# Changing an antibody Fv against a Roadblock/LC7 protein

The starting design is an antibody Fv modelled against a Roadblock/LC7 domain-containing protein from Candidatus Altarchaeota. All structures and outcomes here are computed, and none has been tested in the laboratory.

Target: MPESKKESLLRVLKELASIGDIEGSAIVTRDGLLIASDLSADIDAETLAAMSATMVGAAETAVSELKRGTVERVIAEGEQTKLITTGAGPNAVLVSMVNKSANLGLILVEMKRTAHMIEKEME

Starting design: VH: QVQLVQSGAEVKKPGASVKVSCKAFGYTFTSYAIHWVRQAPGQGLEWVGWIHPKIGDTNYAQKFQGRVTMTRDTSISTAYMELSRLRSDDTAVYYCARNNPRIQGLFIWGQGTMVTVSS VL: DIQMTQSPSSVSASVGDRVTIACRASESVIFLLNWYQQRPGKAPQLLIYAASFLQSGVPSRFSGSGSGTDFTLTINSLQPEDFATYYCQQVLYLPATFGGGTKLEIK

Predicted complex (target, then binder):
């Protein structure tokens, strides 16, 4: 049986998680709806989705007003974790919760690759 | 057992307002969005809007923007939908429904509240 | 807003028949399409989510398929309790619009 698009997105998130230091990830719409997630049960996925979309929208507005191109990613750095977002095509945003000690360079490269895969799957 | 219980039927005159309540049981109220969906007699389902109870964030269908207000009281696990400046074509059964974000589907529905708008 | 068009608006069929109901979105909704059943006088019930996944407790005679703009609900071996109205709903964009419904009448 061929893999459904939802199953493909879930696999893509699990593959991203395999590089380590990613505590969880989700694919959300730009309206704040959850498309797919690899999140532990204790994470409020719907709040994460809504707040991530708001954060990206605010950043896009700010960068547009500055006339300095478009947003590549948004990083919110907390005391114990980073919340990293990157666009995954016109409809979606990839969100990762990342361990503070993570190799950020590797994480950003892998998230960019993953976002491209998500964009292709959602075409 | 998860359930949503809505307030009783309402009869209103044109120009009035109505506020329908939706009380949640058996789950953590603040963890799931509540959607409001209406159905005029003999007609299909129409999405009105949603509220996320934790932060109070809302989204309304454009048709209702400016006339609908969705609120909640987290201390009693209750969501509300208020519709103002009622007209006869607002006569409908109004449902609240809980989303399951992991599937993006409305699995739990209230019993519905009939709102009749007549002069 | 995404327009959701269901066809047919009604269908009559006999117990044991295979029935197919179509739903078309005005723009791609990818796989983010749900199907609901509403029996007379009752609230809607979720049947299928993400185009093709059966909700818990839904009989296996129900199946969903499609992606992009064109989606299908199929009922194999129609049963008397399947007399109801069926709605699709897209959940990629807000507002999360419903189709107009398909009333299934059992001969």
């Amino acid at each position: 049986m061929p893999e459904s698009k939802k199953e493909s997105l879930l696999r893509v998130l699990k593959e991203l998680a395999s590089i380590g230091d990613i505590e969880g990830s989700a694919i959300v719409t730009r309206d704040g709806l959850l498309i797919a997630s690899d999140l532990s049960a204790d994470i409020d996925a719907e709040t994460l989705a809504a707040m991530s979309a708001t954060m990206v929208g605010a950043a896009e507005t700010a960068v547009s007003e500055l006339k300095r191109g478009t947003v590549e990613r948004v990083i919110a750095e907390g005391e114990q974790t980073k919340l990293i977002t990157t666009g995954a095509g016109p409809n979606a945003v990839l969100v990762s919760m990342v361990n503070k000690s993570a190799n950020l360079g590797l994480i950003l490269v892998e998230m960019k690759r993953t976002a491209h895969m998500i964009e292709k799957e959602m075409e | 057992q998860v359930q949503l219980v809505q307030s009783g039927a309402e009869v209103k005159k044109p120009g009035a307002s109505v506020k329908v309540s939706c009380k949640a049981f058996g789950y953590t109220f603040t963890s799931y969005a509540i959607h409001w969906v209406r159905q005029a007699p003999g007609q299909g389902l129409e999405w009105v809007g949603w509220i996320h109870p934790k932060i109070g964030d809302t989204n309304y269908a454009q048709k209702f923007q400016g006339r609908v207000t969705m609120t909640r009281d987290t201390s009693i696990s209750t969501a509300y939908m208020e519709l103002s400046r009622l007209r006869s074509d607002d006569t409908a059964v109004y449902y609240c429904a809980r989303n399951n974000p992991r599937i993006q589907g409305l699995f739990i529905w209230g019993q519905g509240t009939m709102v009749t708008v007549s002069s | 807003d995404i327009q959701m068009t269901q066809s047919p608006s009604s269908v009559s069929a006999s117990v044991g028949d295979r029935v197919t109901i179509a739903c078309r979105a005005s723009e791609s909704v990818i796989f983010l399409l749900n199907w609901y059943q509403q029996r007379p006088g009752k609230a809607p019930q979720l049947l299928i989510y993400a185009a093709s996944f059966l909700q818990s407790g839904v009989p296996s005679r129900f199946s969903g398929s499609g992606s992009g703009t064109d989606f299908t609900l199929t009922i194999n071996s129609l049963q008397p309790e399947d007399f109801a109205t069926y709605y699709c709903q897209q959940v990629l964009y807000l507002p999360a619009t419903f189709g107009g419904g398909t009333k299934l009448e059992i001969k």

Numbering is sequential along each chain, and antibody residues are marked VH or VL.

VH gathers around target E46, on a helix. The VH A33 backbone and VH N99 hydrogen-bond to it, while VH W50, H52 and P101 lie against it. Nearby, VH K54 forms a salt bridge with target D44, and VH I55 meets target M51.

VH Q104 and VL L94 hold the target loop around L33. VL F31 rests among target K5, K6, L9 and I35, with VL I30, L32 and F53 covering adjoining surface. This design is the first reference, and any mutant that improves on the reference replaces it.

## VH Q104→P and VL I30→F

VH Q104 lies against target L33 and hydrogen-bonds to the target L34 backbone, while VL I30 touches target M122. Predicted affinity decreases sharply, and the reference stays.

The mutant cannot be placed reliably. Proline cannot donate glutamine's hydrogen bond, a plausible cost, but the phenylalanine may contribute too.

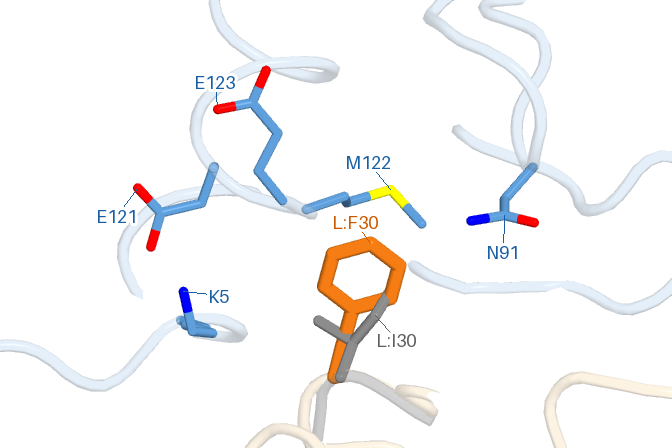
VL I30→F, laid onto the reference pose near target K5, N91 and M122, with the old side chain gray, the new one orange and the target blue. Throughout, dashed lines are the polar contacts of just the one model drawn; a bond that most other predictions lack is treated as absent in the text.

## VH H52→M

VH H52 rests on target E46 and hydrogen-bonds to target T47. The mutant is predicted to bind more tightly and becomes the reference.

Methionine gives up the hydrogen bond but lies along target E46, T47 and A50. Elsewhere, VL L92 gains contact with target N91. A flexible, nonpolar side chain probably follows this helix better than a ring does.

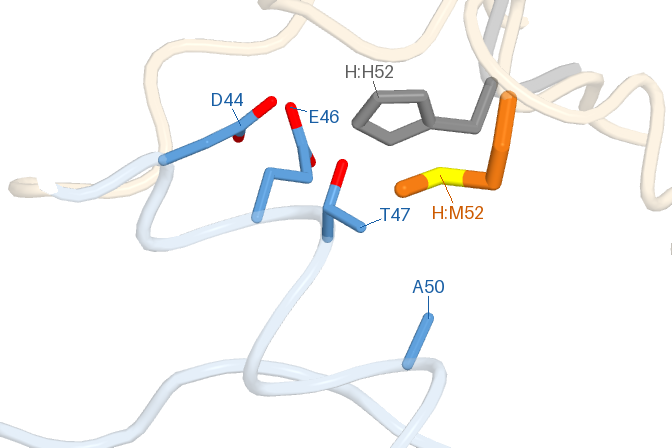
VH H52→M beside target E46, T47 and A50.

## VH S31→A and VL I30→D

VH S31 only grazes target D44 and E46, and VL I30 now sits against target K5 and M122. The pair is expected to reduce affinity greatly and is dropped.

No dependable pose emerges. Aspartate may be a poor neighbour for target M122 and its flanking glutamates, though neither change is tested alone.

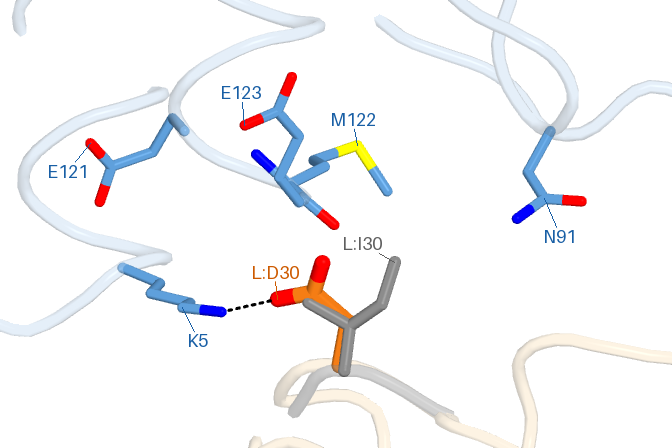
VL I30→D near target K5, E121, M122 and E123.

## VL L92→S

VL L92 leans on target N91. With serine, the Fv is predicted to bind much more weakly, so leucine stays.

The serine's backbone hydrogen-bonds to target T29, but the packing against target N91 is gone. The new bond apparently cannot make up for leucine's nonpolar bulk.

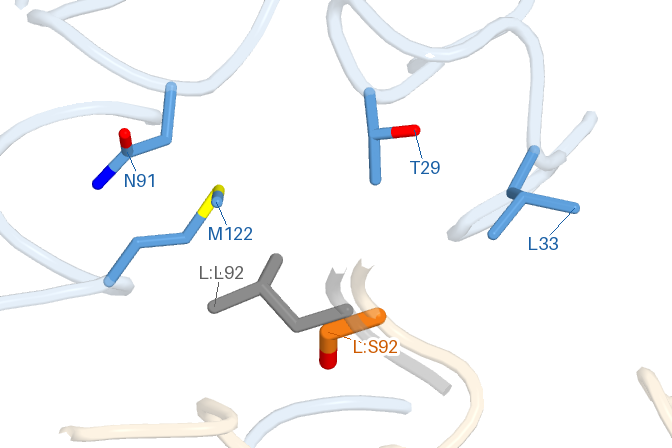
VL L92→S among target T29, L33, N91 and M122.

## VH M52→H and VL I30→F

VH M52 spans target E46, T47 and A50, while VL I30 contacts target K5 and M122. Predicted affinity decreases, and neither change is kept.

Histidine retains only target E46, and phenylalanine only target M122. VL L92 also loses target N91. Undoing the earlier methionine change could explain the decline, so phenylalanine's own effect remains uncertain.

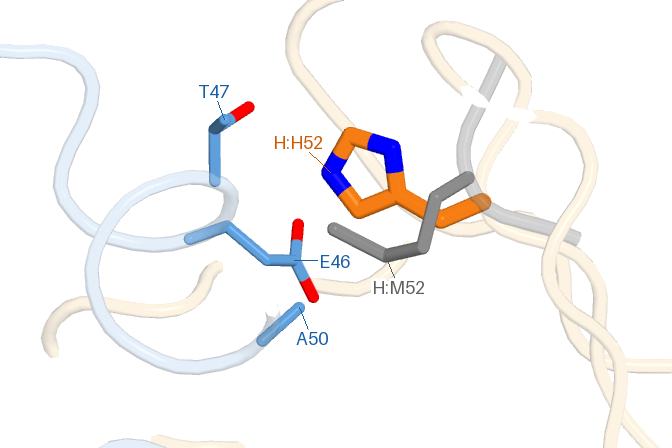
VH M52→H alongside target E46, T47 and A50.

## VH A33→K and VH P101→M

Both original residues touch target E46, and VH A33 also hydrogen-bonds to it through its backbone. This mutant is set aside after a large decrease in predicted affinity.

Its placement on the target is uncertain. Although lysine could complement glutamate's charge, the longer side chains may crowd a site where compact ones fit.

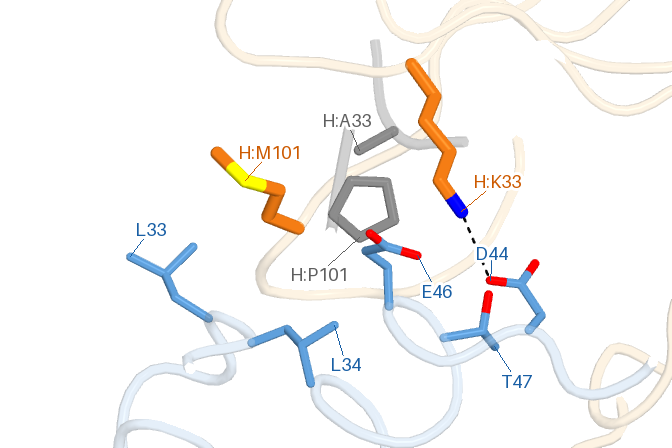
VH A33→K and VH P101→M near target L33, D44 and E46.

## VH P101→R and VL I30→Y

VH P101 sits against target E46, and VL I30 against target K5 and M122. Binding is predicted to be far weaker, leaving the reference unchanged.

Arginine hydrogen-bonds to the backbone of target A41 and I43. Tyrosine hydrogen-bonds to target N91 and still touches target M122. These gains may be outweighed by losing proline's packing and the salt bridge from VH K54 to target D44.

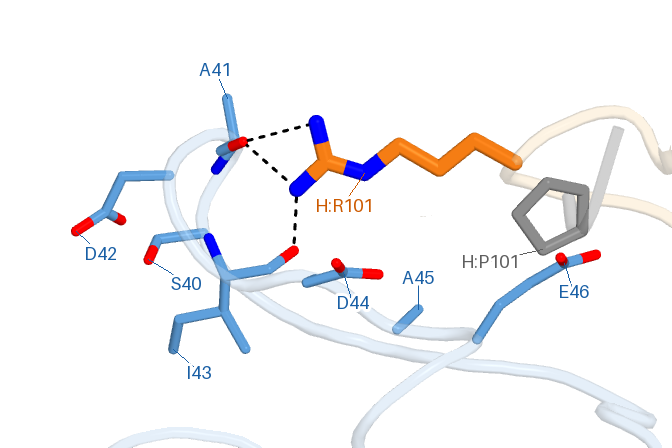
VH P101→R beside target A41, I43, D44 and E46.

## VH W50→N and VL L92→T

In the current reference, VH W50 covers target L33 and VL L92 meets target N91. Together the changes are expected to reduce affinity, and both are discarded.

Asparagine makes no lasting contact, and threonine merely brushes target T29 and L33. Both smaller, more polar side chains probably leave surface uncovered.

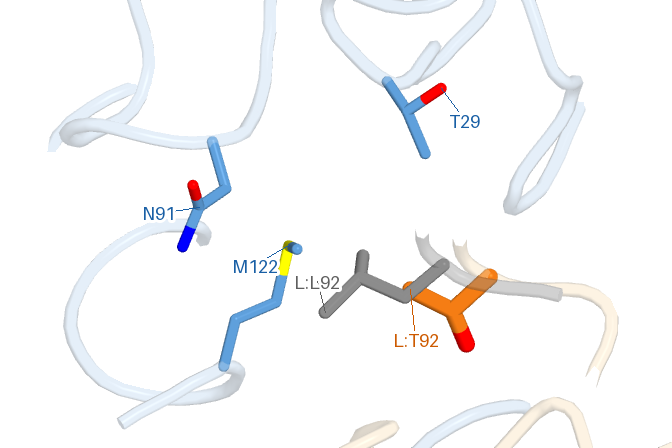
VL L92→T with target T29, N91 and M122.

## VL F31→K

VL F31 nestles among target K5, K6, L9 and I35. Predicted affinity falls steeply, so phenylalanine remains.

There is no trustworthy pose to inspect. Lysine likely suits this patch poorly because it removes a flat, nonpolar face and brings positive charge near the target's lysines.

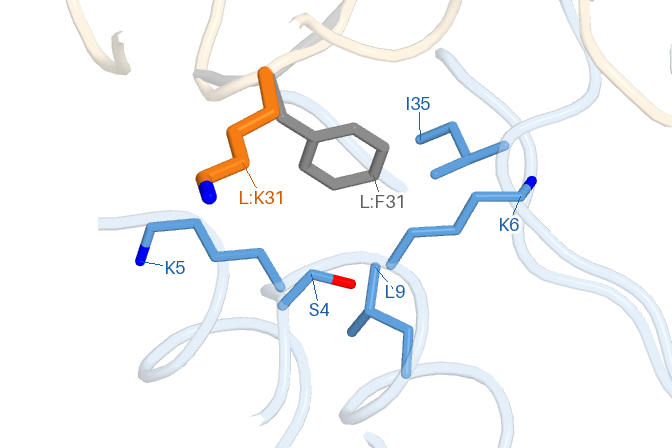
VL F31→K, laid onto the reference pose, with target K5, K6, L9 and I35.

## VH D57→I and VH R102→D

VH D57 hardly reaches target M51, and the VH R102 backbone hydrogen-bonds to target K6. Predicted affinity increases, and both changes enter the reference.

Those contacts stay the same, so they do not explain the gain. Elsewhere, VH I55 adds packing against target T47, and VH N99 against target E46, suggesting that the loops settle more closely. Either change could be responsible.

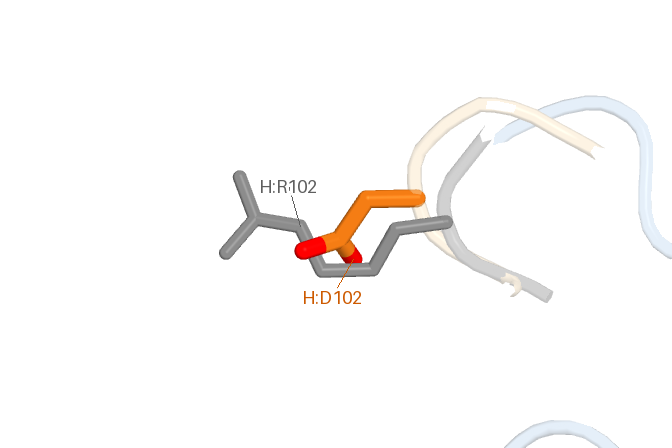
VH R102→D, with no target residue close enough to be drawn.

## VH I57→M and VL Y93→K

VH I57 skims target M51, while VL Y93 hydrogen-bonds to target N91. The combination is expected to enhance affinity and is carried forward as the reference.

Methionine now makes firm contact with target M51. Lysine loses the hydrogen bond and only brushes target D31 and L33. Methionine's longer reach is a plausible explanation, but its effect cannot be separated from lysine's.

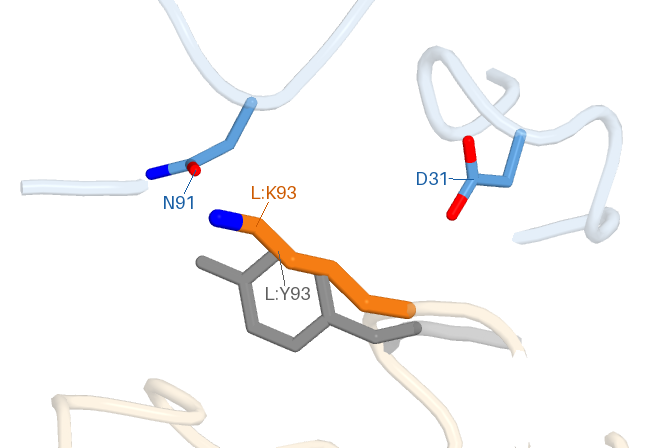
VL Y93→K near target D31 and N91.

## VL F31→W and VL L32→Y

VL F31 contacts target K5, K6, L9 and I35, and VL L32 also touches target I35. The mutant is predicted to bind much more weakly and is not kept.

Tryptophan meets target P2, K5 and L9, while tyrosine stays on target I35. VL F53 loses target S4 and E7, and VL I30 loses a contact it has acquired with target N91. The larger rings may push their neighbours off the surface.

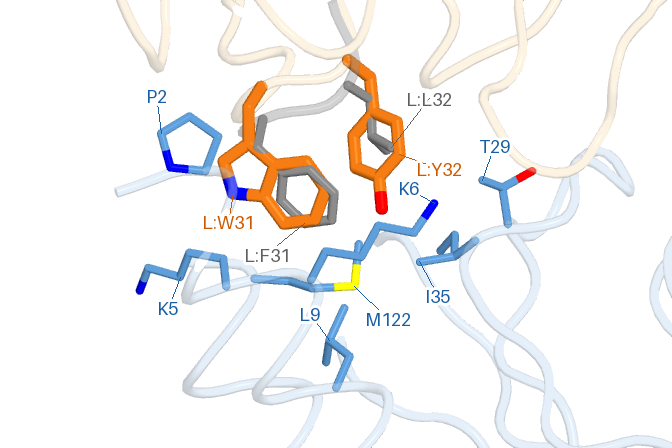
VL F31→W and VL L32→Y among target P2, K5, L9 and I35.

## VH P101→Y and VL V91→H

VH P101 rests on target E46, while VL V91 has only marginal contact with target T29 and L33. Predicted affinity decreases, and the reference holds.

Tyrosine finds no stable partner, and histidine remains marginal. VH S31 gains a hydrogen bond to target D44 and VH M52 regains target A50, but VH M57 loses target M51 and VH D102 its bond to target K6. Replacing proline may reshape the loop and shift the interface.

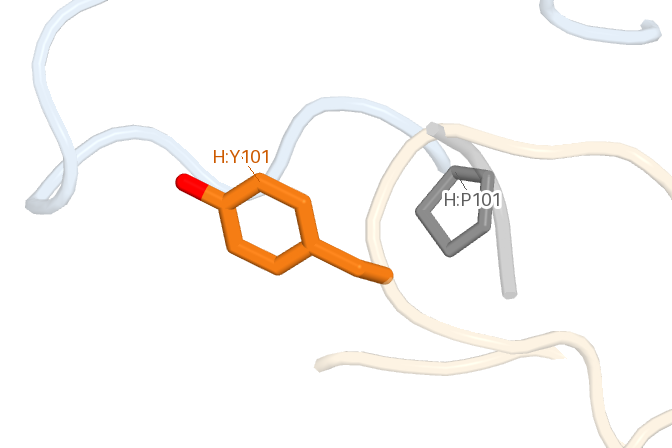
VH P101→Y, with the reference laid onto the mutant's pose and no target residue near enough to draw.

## VH Q104→R

VH Q104 touches target L33 and hydrogen-bonds to the target L34 backbone. Arginine is expected to reduce affinity, so glutamine is retained.

The hydrogen bond survives, but packing moves from target L33 to L34, and VH P101 loses target E46. These losses seem to outweigh added contacts from VH S31 to target D44 and VH M52 to target A50.

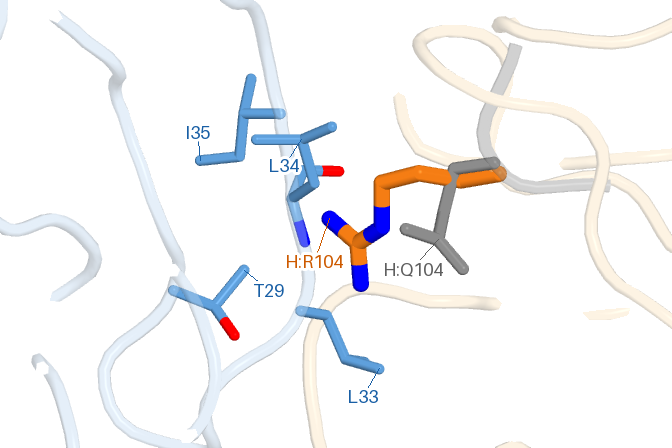
VH Q104→R beside target L33, L34 and I35.

## VH I55→H and VH P101→V

VH I55 lies across target T47 and M51, and VH P101 meets target E46. Weaker binding is predicted, and the changes are left out.

Histidine keeps the same partners, while valine touches target L34, A45 and E46, so the contacts do not explain the decline. Proline's rigidity or isoleucine's nonpolar character may matter.

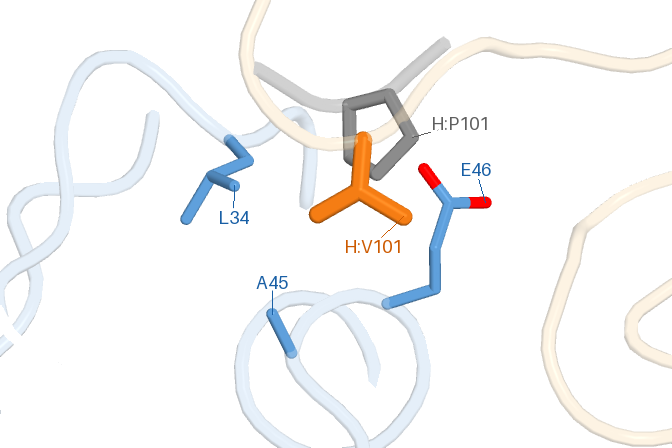
VH P101→V with target L34, A45 and E46.

## The resulting design

The best design carries VH H52→M, VH D57→M (by way of isoleucine), VH R102→D and VL Y93→K. It is predicted to bind far more tightly than the start, and its interface is modelled with confidence.

Final design: VH: QVQLVQSGAEVKKPGASVKVSCKAFGYTFTSYAIHWVRQAPGQGLEWVGWIMPKIGMTNYAQKFQGRVTMTRDTSISTAYMELSRLRSDDTAVYYCARNNPDIQGLFIWGQGTMVTVSS VL: DIQMTQSPSSVSASVGDRVTIACRASESVIFLLNWYQQRPGKAPQLLIYAASFLQSGVPSRFSGSGSGTDFTLTINSLQPEDFATYYCQQVLKLPATFGGGTKLEIK

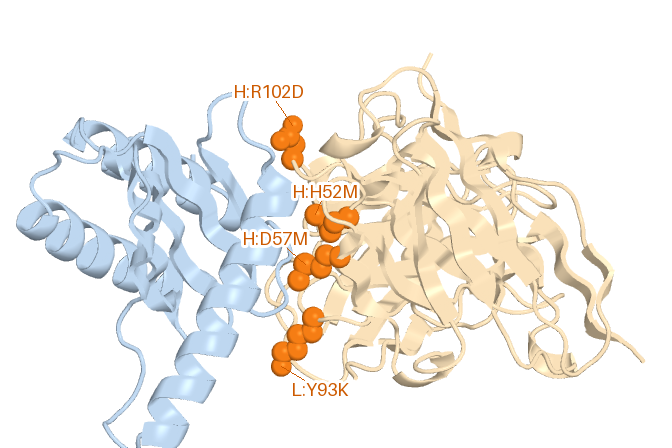
The whole final complex, with the target pale blue, the Fv pale orange and side chains that differ from the start as orange spheres.

## What this target wants from a binder

Along the target helix bearing E46, T47 and M51, the predictions favor nonpolar side chains: methionine at VH 52 and, on the evidence of paired changes, isoleucine at VH 55 and methionine at VH 57. Around target E46 they favor compact VH A33 and P101, with a hydrogen bond from VH N99. Every mutant replacing that proline loses predicted affinity, though each also carries another change.

At the target's L33 loop, the favored arrangement keeps glutamine at VH 104 and nonpolar cover from VH W50 and VL L94. The neighbouring surface appears to suit phenylalanine at VL 31 and aliphatic residues at VL 30, 32 and 92.

The predictions argue against charge at VL 30 or 31, enlarging VL 31 and 32 together, and small polar residues at VL 92. They also discourage adding hydrogen bonds at the expense of existing packing.